# Reading a nanobody interface on a SIS domain protein

The target is a bacterial SIS (sugar isomerase) domain-containing protein. The site spans parts of several helices, a strand and neighbouring loops, one of them rich in glycine.

Target sequence: MAGALSEIYGAHLAGHRELFARLDALGPELLAAAEALARALAAGHSVWLAGNGGSAADAQHIAAEMEGRLEAERPARAVHTLGANSSTLTSVGNDYGFDAVYARQVAGFAVPGDQLVLISTSGRSPNLLRAAEAARARGVQVLGLLGKGGGPLAPLCDRVLLVPSDDTQWIQEAHILLGHVLCKLLDRLLAEAPADGA

Starting nanobody: DVQLVESGGGLVQPGGSLRLSCAASGDITRLLFMGWYRQAPGKQRELVATISSDGYTYYADSVKGRFTISRDNAKNTVYLQMNSLRPEDTAVYYCNAMELGYGEPNRRYWGQGTLVTVSS

The predicted pose of the binder on its target:
Amino acid sequence: MAGALSEIYGAHLAGHRELFARLDALGPELLAAAEALARALAAGHSVWLAGNGGSAADAQHIAAEMEGRLEAERPARAVHTLGANSSTLTSVGNDYGFDAVYARQVAGFAVPGDQLVLISTSGRSPNLLRAAEAARARGVQVLGLLGKGGGPLAPLCDRVLLVPSDDTQWIQEAHILLGHVLCKLLDRLLAEAPADGA
Amino acid sequence: DVQLVESGGGLVQPGGSLRLSCAASGDITRLLFMGWYRQAPGKQRELVATISSDGYTYYADSVKGRFTISRDNAKNTVYLQMNSLRPEDTAVYYCNAMELGYGEPNRRYWGQGTLVTVSS
């Protein structure tokens, strides 16, 4: 029993290492995504994040790093999660269906020039598909942090960071890595933006 | 590199049909999806339909129920069947594909475009 239990940790850790050894290949696209998000933020636009389950926690976590701070002191950034208000989620879910919980907020709050970041291990969640459709209808660019081949969500994204794994937990570990690095890149890019005229 | 070649455009009466083809060649092993965009004179290019490598499809609201995207894997060709055509469907139609970069940024490829004119 104890040997079988310790094998669980070891096997999970080994799979994590194997996936993460391949993630440096995503670096160029992550940089391109960061540059697009930084341009939107520098222009006074907002970045909206959404996901389900563990990916909703990731969206909230990443938003907090930018609304607060990750490391060094700097201004709060307009990076927000759509999933934080449980009253909104339950009322929209009850009245319009759970597929609409993010799409309604995108349609109501996002404007052309904003960015929508969708975090999904499968790319199959109906509420994220609906959110992506709403974003496209409003001229809002869509970035997907995806896995499992990207699913039906991938073709709706303007940019895709596809984690090369079929395993939900390892994909989620990679997604939070990408999210933290994205925040670091944004801090650097926004600090390097040209100063306002004096 | 990937090359995309469209064909099948032309002049058609309102209510008519056309079938567009997009043949993909080159190193196509990393394509995540292919699709169709269109651009009318003086308008921005807009997404019409997509099909993923796994077979998932998407259609813009303006074409749902009238257009069908499909794929022939043996020919590496994507089709757009356009039925019940309207004057507002008049545009240059472009094939598009996204290639996963892995070590470089993802790439989008575009065909040369094929003109569809819907007019009496």

All structures and binding effects here are model predictions, so experiments might show something different. Residues are numbered sequentially along each chain, without an antibody numbering scheme.

Each candidate adds mutations to the template, the best design so far. Target residues are always marked as such; all others belong to the binder, whose binding loops are CDR1, CDR2 and CDR3.

## CDR2 and CDR3 across the site

Q: Do phenylalanine in place of Tyr58 and tryptophan in place of Asn106 weaken the interaction with the target?

A: Yes, the predicted interaction is far weaker, and the template stays. Tyr58 rests against target Glu133 and Leu156, while Asn106 hydrogen-bonds to target Glu29 and the backbone of target Val160. The candidate cannot be placed reliably. A bulky indole may not fit where the small amide sits, though losing the tyrosine hydroxyl could also matter.

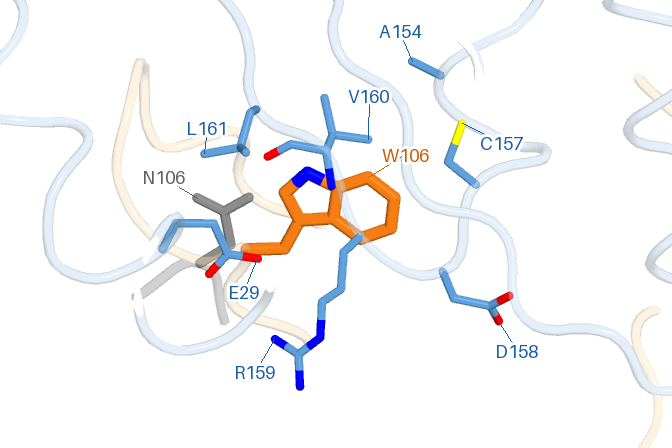
Tryptophan in place of Asn106, overlaid on the earlier pose near target Glu29 and Val160, with the old side chain gray, the new one orange and target residues blue. In every panel, a dashed line is a polar contact in that particular model; the text follows the consensus of the predictions, so the two can differ.

Q: What do valine in place of Tyr56 and arginine in place of Glu99 do to affinity?

A: They raise predicted affinity, and this becomes the template. Val56 gives up tyrosine's hydrogen bond and packing with target Arg124 but still lies against target Gly151 and Pro152. Position 99 has no steady contact before or after its charge reversal. These contacts do not explain the gain.

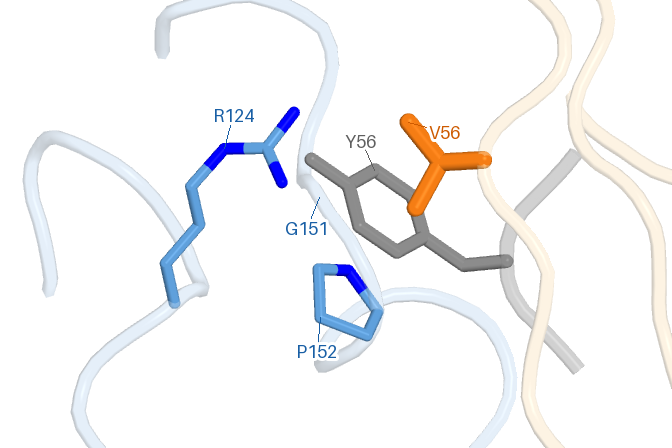
Valine in place of Tyr56, beside target Arg124, Gly151 and Pro152.

Q: Were the binder to carry aspartate in place of Val56 and leucine in place of Pro105, how would it fare?

A: Likely better than the template, by prediction, and both mutations carry forward. Asp56 keeps valine's contacts and adds a salt bridge to target Arg124. Leu105 touches target Pro28, as proline does, and also reaches target Glu29, while Met98 loses its packing against target Val160. Either the charge pairing or leucine's longer reach could be responsible.

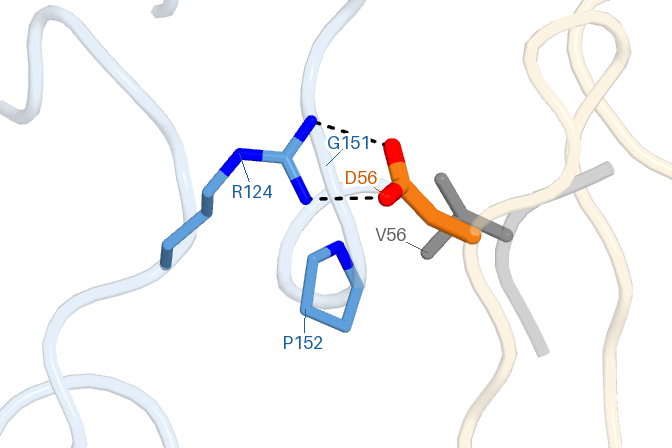
Aspartate in place of Val56, beside target Arg124, Gly151 and Pro152.

Q: Do valine in place of Asp56 and tryptophan in place of Tyr102 weaken the interaction?

A: Yes, the modelled interaction weakens, so the template stands. Val56 touches target Arg124 and Pro152 but cannot form the salt bridge. Trp102 stays on target Ala25 and Leu26 and adds target Pro164, but lacks tyrosine's hydrogen bond to the backbone of target Leu162. Tyr37 also loses its bond to target Arg136. New packing by Leu32 and Met98 apparently fails to repay these polar losses.

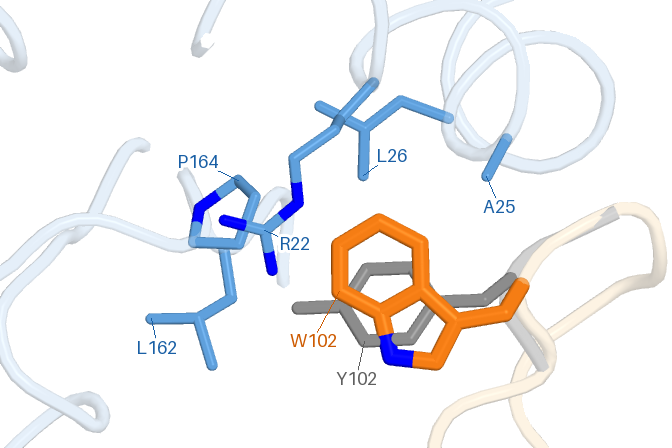
Tryptophan in place of Tyr102, among target Ala25, Leu26, Leu162 and Pro164.

Q: What do leucine in place of Phe33 and histidine in place of Asp56 do to affinity?

A: They sharply reduce computed affinity, and neither is kept. In the template, Phe33 of CDR1 covers target Ala154 and Pro155, and Asp56 pairs with target Arg124. No dependable pose emerges, but removing both a flat ring and a negative charge plausibly undermines those patches.

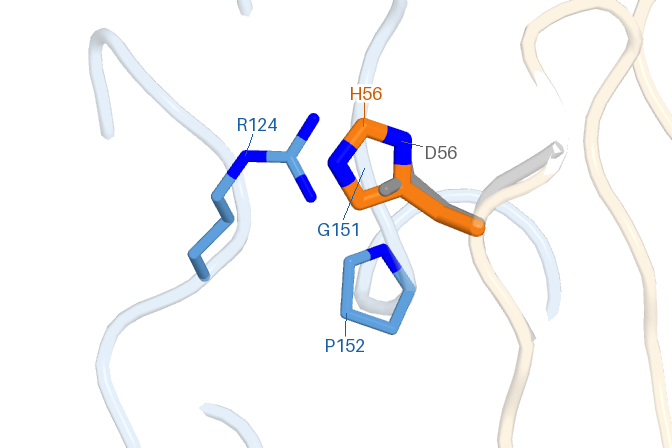
Histidine in place of Asp56, overlaid on the earlier pose near target Arg124, Gly151 and Pro152.

Q: Were the binder to carry asparagine in place of Ser52, valine in place of Asp56 and tryptophan in place of Tyr102, how would it fare?

A: It is predicted to fare better, and becomes the template. Ser52 has no steady partner, whereas Asn52 hydrogen-bonds to the backbone of target Gly151. Val56 trades the salt bridge for packing against target Arg124, and Trp102 again exchanges its backbone bond for contact with target Pro164. Tyr58 gains target Pro152, while Leu100 leaves target Leu162.

Only Asn52 separates this candidate from the earlier, weaker one with Val56 and Trp102, so it earns the credit in this setting. Its longer side chain probably reaches a backbone that serine cannot.

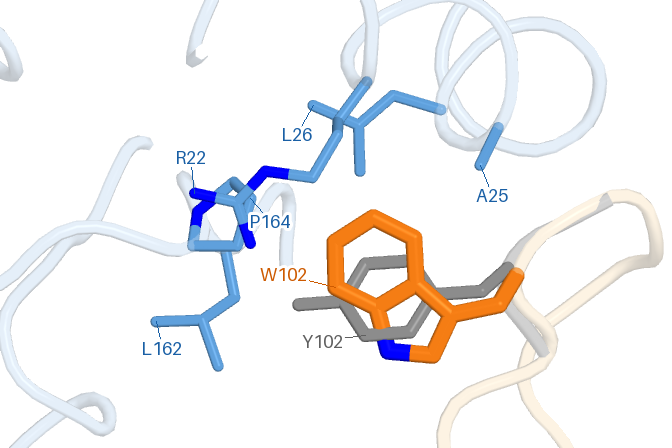
Tryptophan in place of Tyr102, near target Ala25, Leu26 and Pro164.

## Along the target's backbone

Q: Do asparagine in place of Met98 and leucine in place of Trp102 weaken the interaction?

A: Yes, predicted binding is much weaker, and both are dropped. Met98 only grazes target Asp158 and Val160, while Trp102 spans target Ala25, Leu26 and Pro164. Reduced nonpolar surface may be the cause, but without a trustworthy pose the contacts cannot settle it.

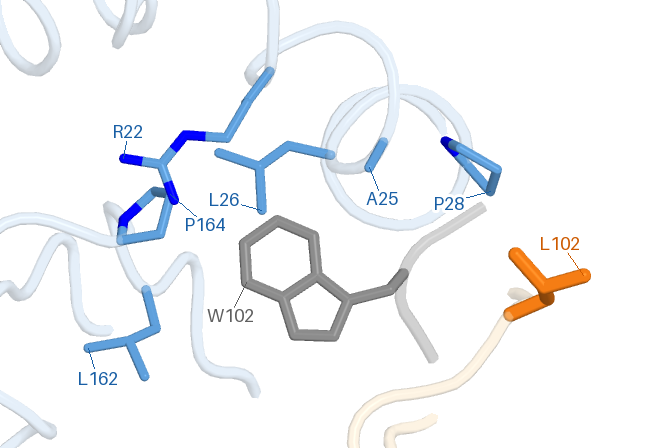
Leucine in place of Trp102, overlaid on the earlier pose near target Ala25, Leu26 and Pro164.

Q: What do phenylalanine in place of Asn52 and valine in place of Gly103 do to affinity?

A: They greatly reduce expected affinity, leaving the template unchanged. Asn52 bonds to the backbone of target Gly151, and Gly103 makes a backbone-to-backbone hydrogen bond with target Ala25. The new arrangement is uncertain, but a phenyl ring cannot replace the amide's bond, and valine may hinder the close approach that glycine allows.

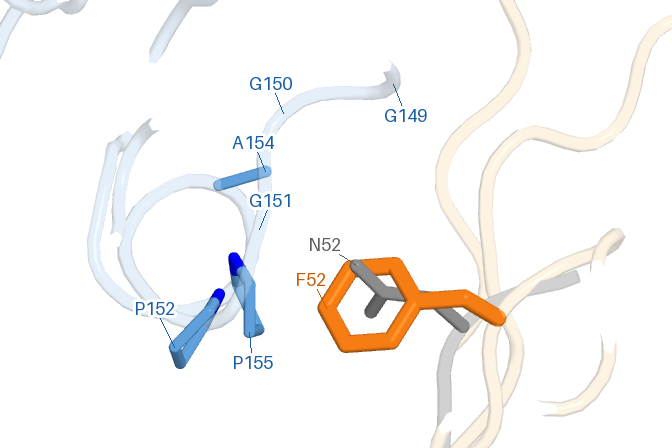
Phenylalanine in place of Asn52, beside target Gly150, Gly151 and Pro152.

Q: Were the binder to carry arginine in place of Thr57 and leucine in place of Asn106, how would it fare?

A: Likely far worse, according to the model, so the template stays. Thr57 merely brushes target Pro152, whereas Asn106 links target Glu29 and Val160. The candidate finds no convincing placement. Leucine is about asparagine's size but has no polar group, which suggests the amide matters, although Arg57 could share the blame.

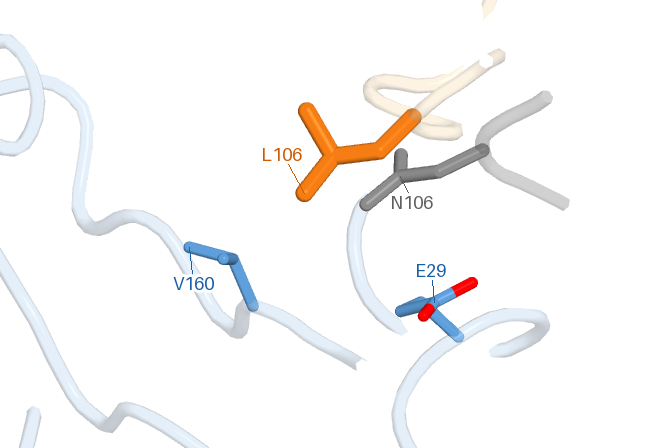
Leucine in place of Asn106, near target Glu29 and Val160.

Q: Do valine in place of Gly103 and arginine in place of Asn106 weaken the interaction?

A: Yes, the computed interaction weakens severely, and neither is retained. The original pair ties CDR3 to target Ala25, Glu29 and Val160 through hydrogen bonds. The new contacts cannot be assigned, but larger side chains may crowd this closely fitted stretch.

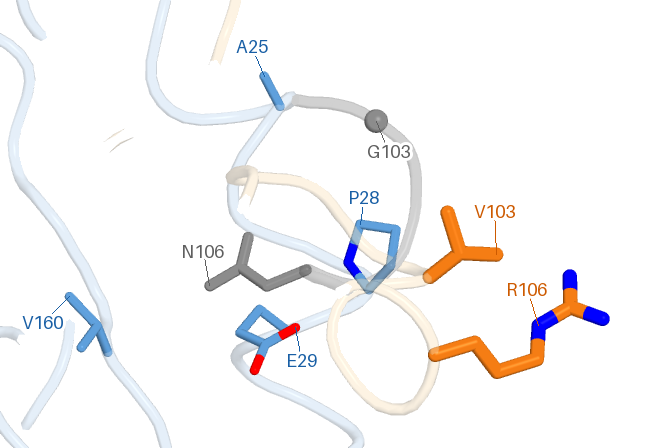
Valine in place of Gly103 and arginine in place of Asn106, overlaid on the earlier pose near target Ala25, Glu29 and Val160.

## Around target Pro155 and Pro28

Q: What do tyrosine in place of Phe33 and asparagine in place of Thr50 do to affinity?

A: They reduce predicted affinity steeply, and the template holds. Both positions still touch target Pro155, and Tyr33 retains target Ala154, but Asn52 and Val56 lose their contacts with target Gly151. Extra polarity over this nonpolar patch may displace CDR2.

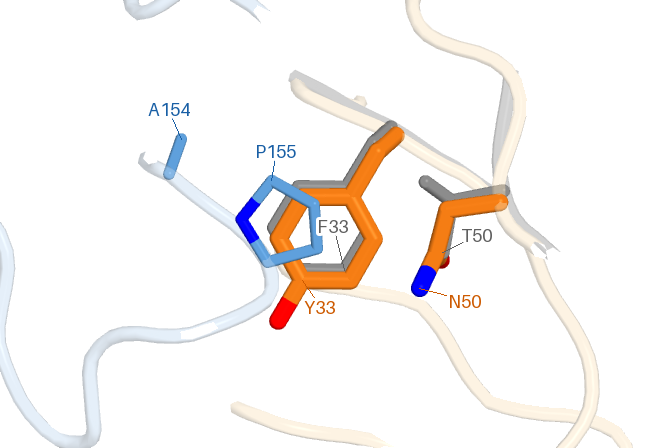
Tyrosine in place of Phe33 and asparagine in place of Thr50, by target Ala154 and Pro155.

Q: Were the binder to carry isoleucine in place of Trp102 and lysine in place of Arg108, how would it fare?

A: It is predicted to be about on par with the template, which is kept. Of tryptophan's partners, Ile102 retains only target Ala25. Arg108 bonds to the backbone of target Cys157, and Lys108 to that of target Asp158. The large ring seems dispensable in this pairing, and another long, positive donor can apparently stand in for arginine.

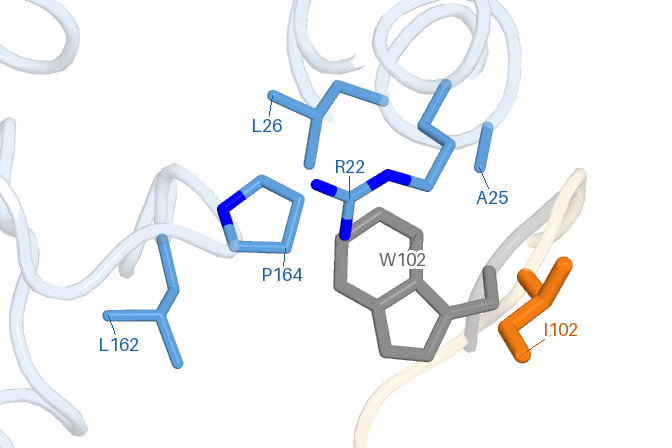
Isoleucine in place of Trp102, with target Ala25, Leu26 and Pro164.

Q: Do tryptophan in place of Phe33 and histidine in place of Tyr58 weaken the interaction?

A: Yes, modelled binding is far weaker, and both are discarded. Trp33 still covers target Ala154 and Pro155. His58 keeps the hydrogen bond to target Glu133 and contact with target Leu156, but loses target Pro152. Val56 separates from target Arg124 and Gly151, although Leu100 regains target Leu162. The altered ring sizes may tilt CDR2 away.

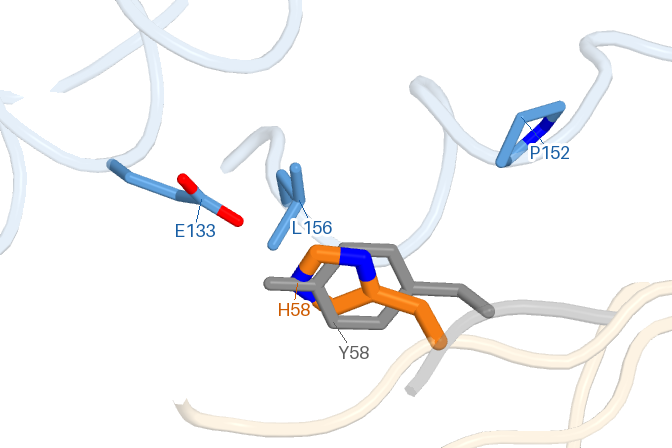
Histidine in place of Tyr58, among target Glu133, Pro152 and Leu156.

Q: What do glutamine in place of Asp54, isoleucine in place of Glu104 and tyrosine in place of Leu105 do to affinity?

A: They lower predicted affinity greatly, and none carries forward. Asp54 skims target Lys148 and Gly149, and Glu104 skims target Pro28; their replacements have no steady partners. Tyr105, like leucine, rests on target Pro28. Elsewhere, Asn52 loses its backbone bond and Val56 leaves target Arg124 and Pro152, so the harm may be indirect.

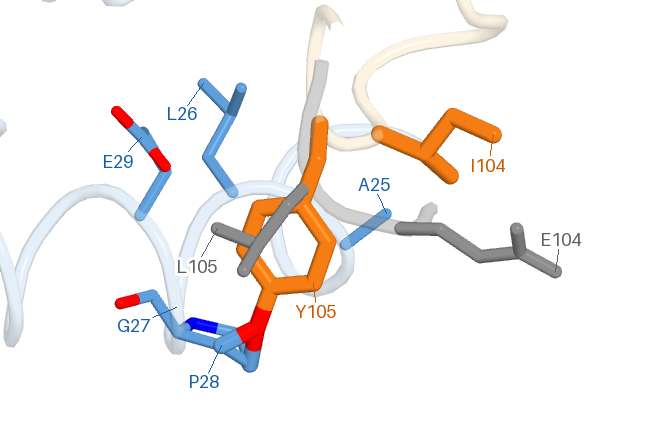
Tyrosine in place of Leu105 and isoleucine in place of Glu104, near target Pro28 and Glu29, with the old binder overlaid on the new pose.

Q: Were the binder to carry isoleucine in place of Thr50 and tyrosine in place of Leu105, how would it fare?

A: Much worse is the prediction, so the template remains. Ile50 keeps contact with target Pro155, but Tyr105 only brushes target Pro28 and Glu29, giving up leucine's packing. Tyr37 loses its bond to target Arg136, and Val56 leaves target Gly151. Added bulk may shift the binder, outweighing any relief as Asp61 moves from the like-charged target Glu133.

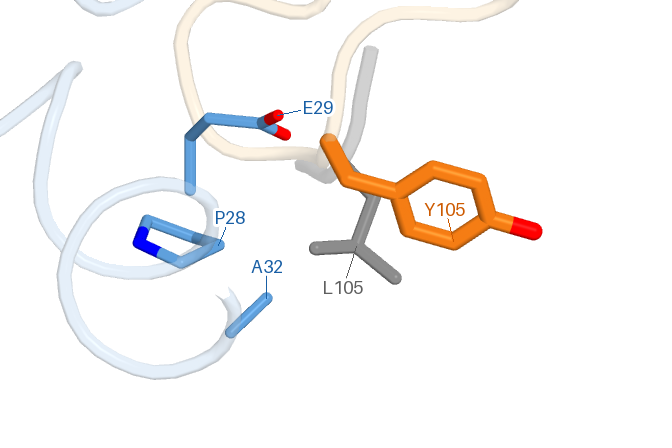
Tyrosine in place of Leu105, near target Pro28, Glu29 and Ala32.

Q: Do lysine in place of Met98 and asparagine in place of Arg108 weaken the interaction?

A: Yes, the predicted weakening is large, and neither is adopted. Met98 lies lightly against target Asp158 and Val160, and Arg108 bonds to the backbone of target Cys157. No reliable complex emerges. Asparagine may be too short for that bond, or lysine's charge may be unwelcome beside the target's valine.

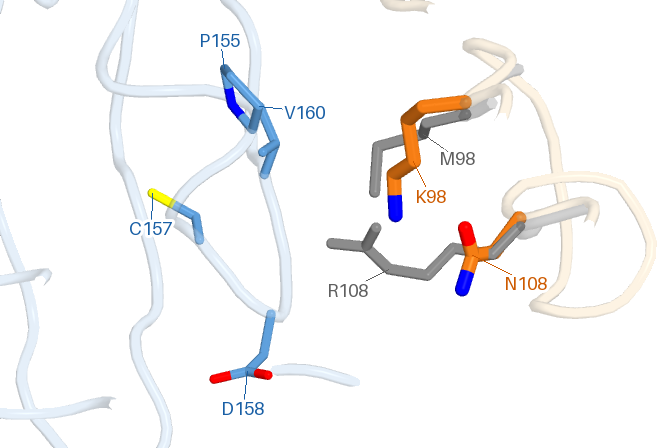
Lysine in place of Met98 and asparagine in place of Arg108, overlaid on the earlier pose near target Cys157, Asp158 and Val160.

## The whole interface

The best design carries asparagine in place of Ser52, valine in place of Tyr56, arginine in place of Glu99, tryptophan in place of Tyr102 and leucine in place of Pro105. It is predicted to bind far better than the starting nanobody, with a confidently modelled interface.

Final sequence: DVQLVESGGGLVQPGGSLRLSCAASGDITRLLFMGWYRQAPGKQRELVATINSDGVTYYADSVKGRFTISRDNAKNTVYLQMNSLRPEDTAVYYCNAMRLGWGELNRRYWGQGTLVTVSS

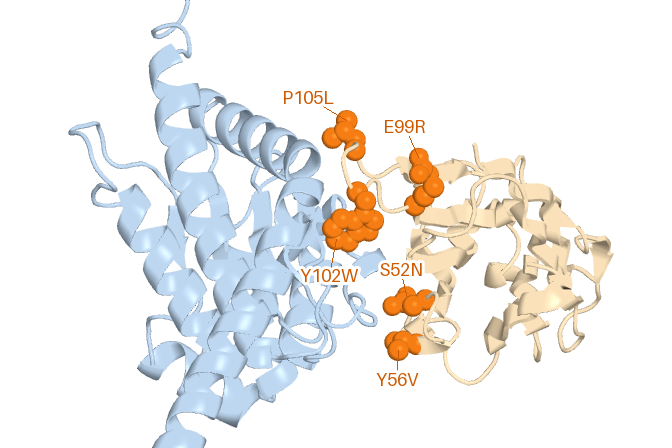
The whole final complex, with the target pale blue, the binder pale orange and side chains that differ from the start as orange spheres.

The predictions favor a binder that hydrogen-bonds to the target's backbone. Asn52, reaching target Gly151, has the clearest support. Gly103, Asn106 and Arg108 do similar work at target Ala25, Val160 and Cys157, suggesting a need for glycine, a small amide and a long positive donor, respectively.

They also favor closely fitted packing: Phe33 and Thr50 over target Pro155, Tyr58 on target Pro152 and Leu156 with a bond to target Glu133, and Leu105 on target Pro28. From the framework, Tyr37 bonds to target Arg136, Leu47 touches target Leu156, and Asp61 pairs with target Arg130. There is some latitude at position 56, where valine and aspartate each appear in improved candidates, and at 102, where isoleucine is tolerated alongside Lys108.

The predictions argue against replacing Gly103 or Asn106, putting a nonpolar ring at 52 or tyrosine at 105, making position 98 polar, or reshaping positions 33, 50 and 58. Those mutations all come with partners, so each warning rests on combinations and remains an inference for any single residue.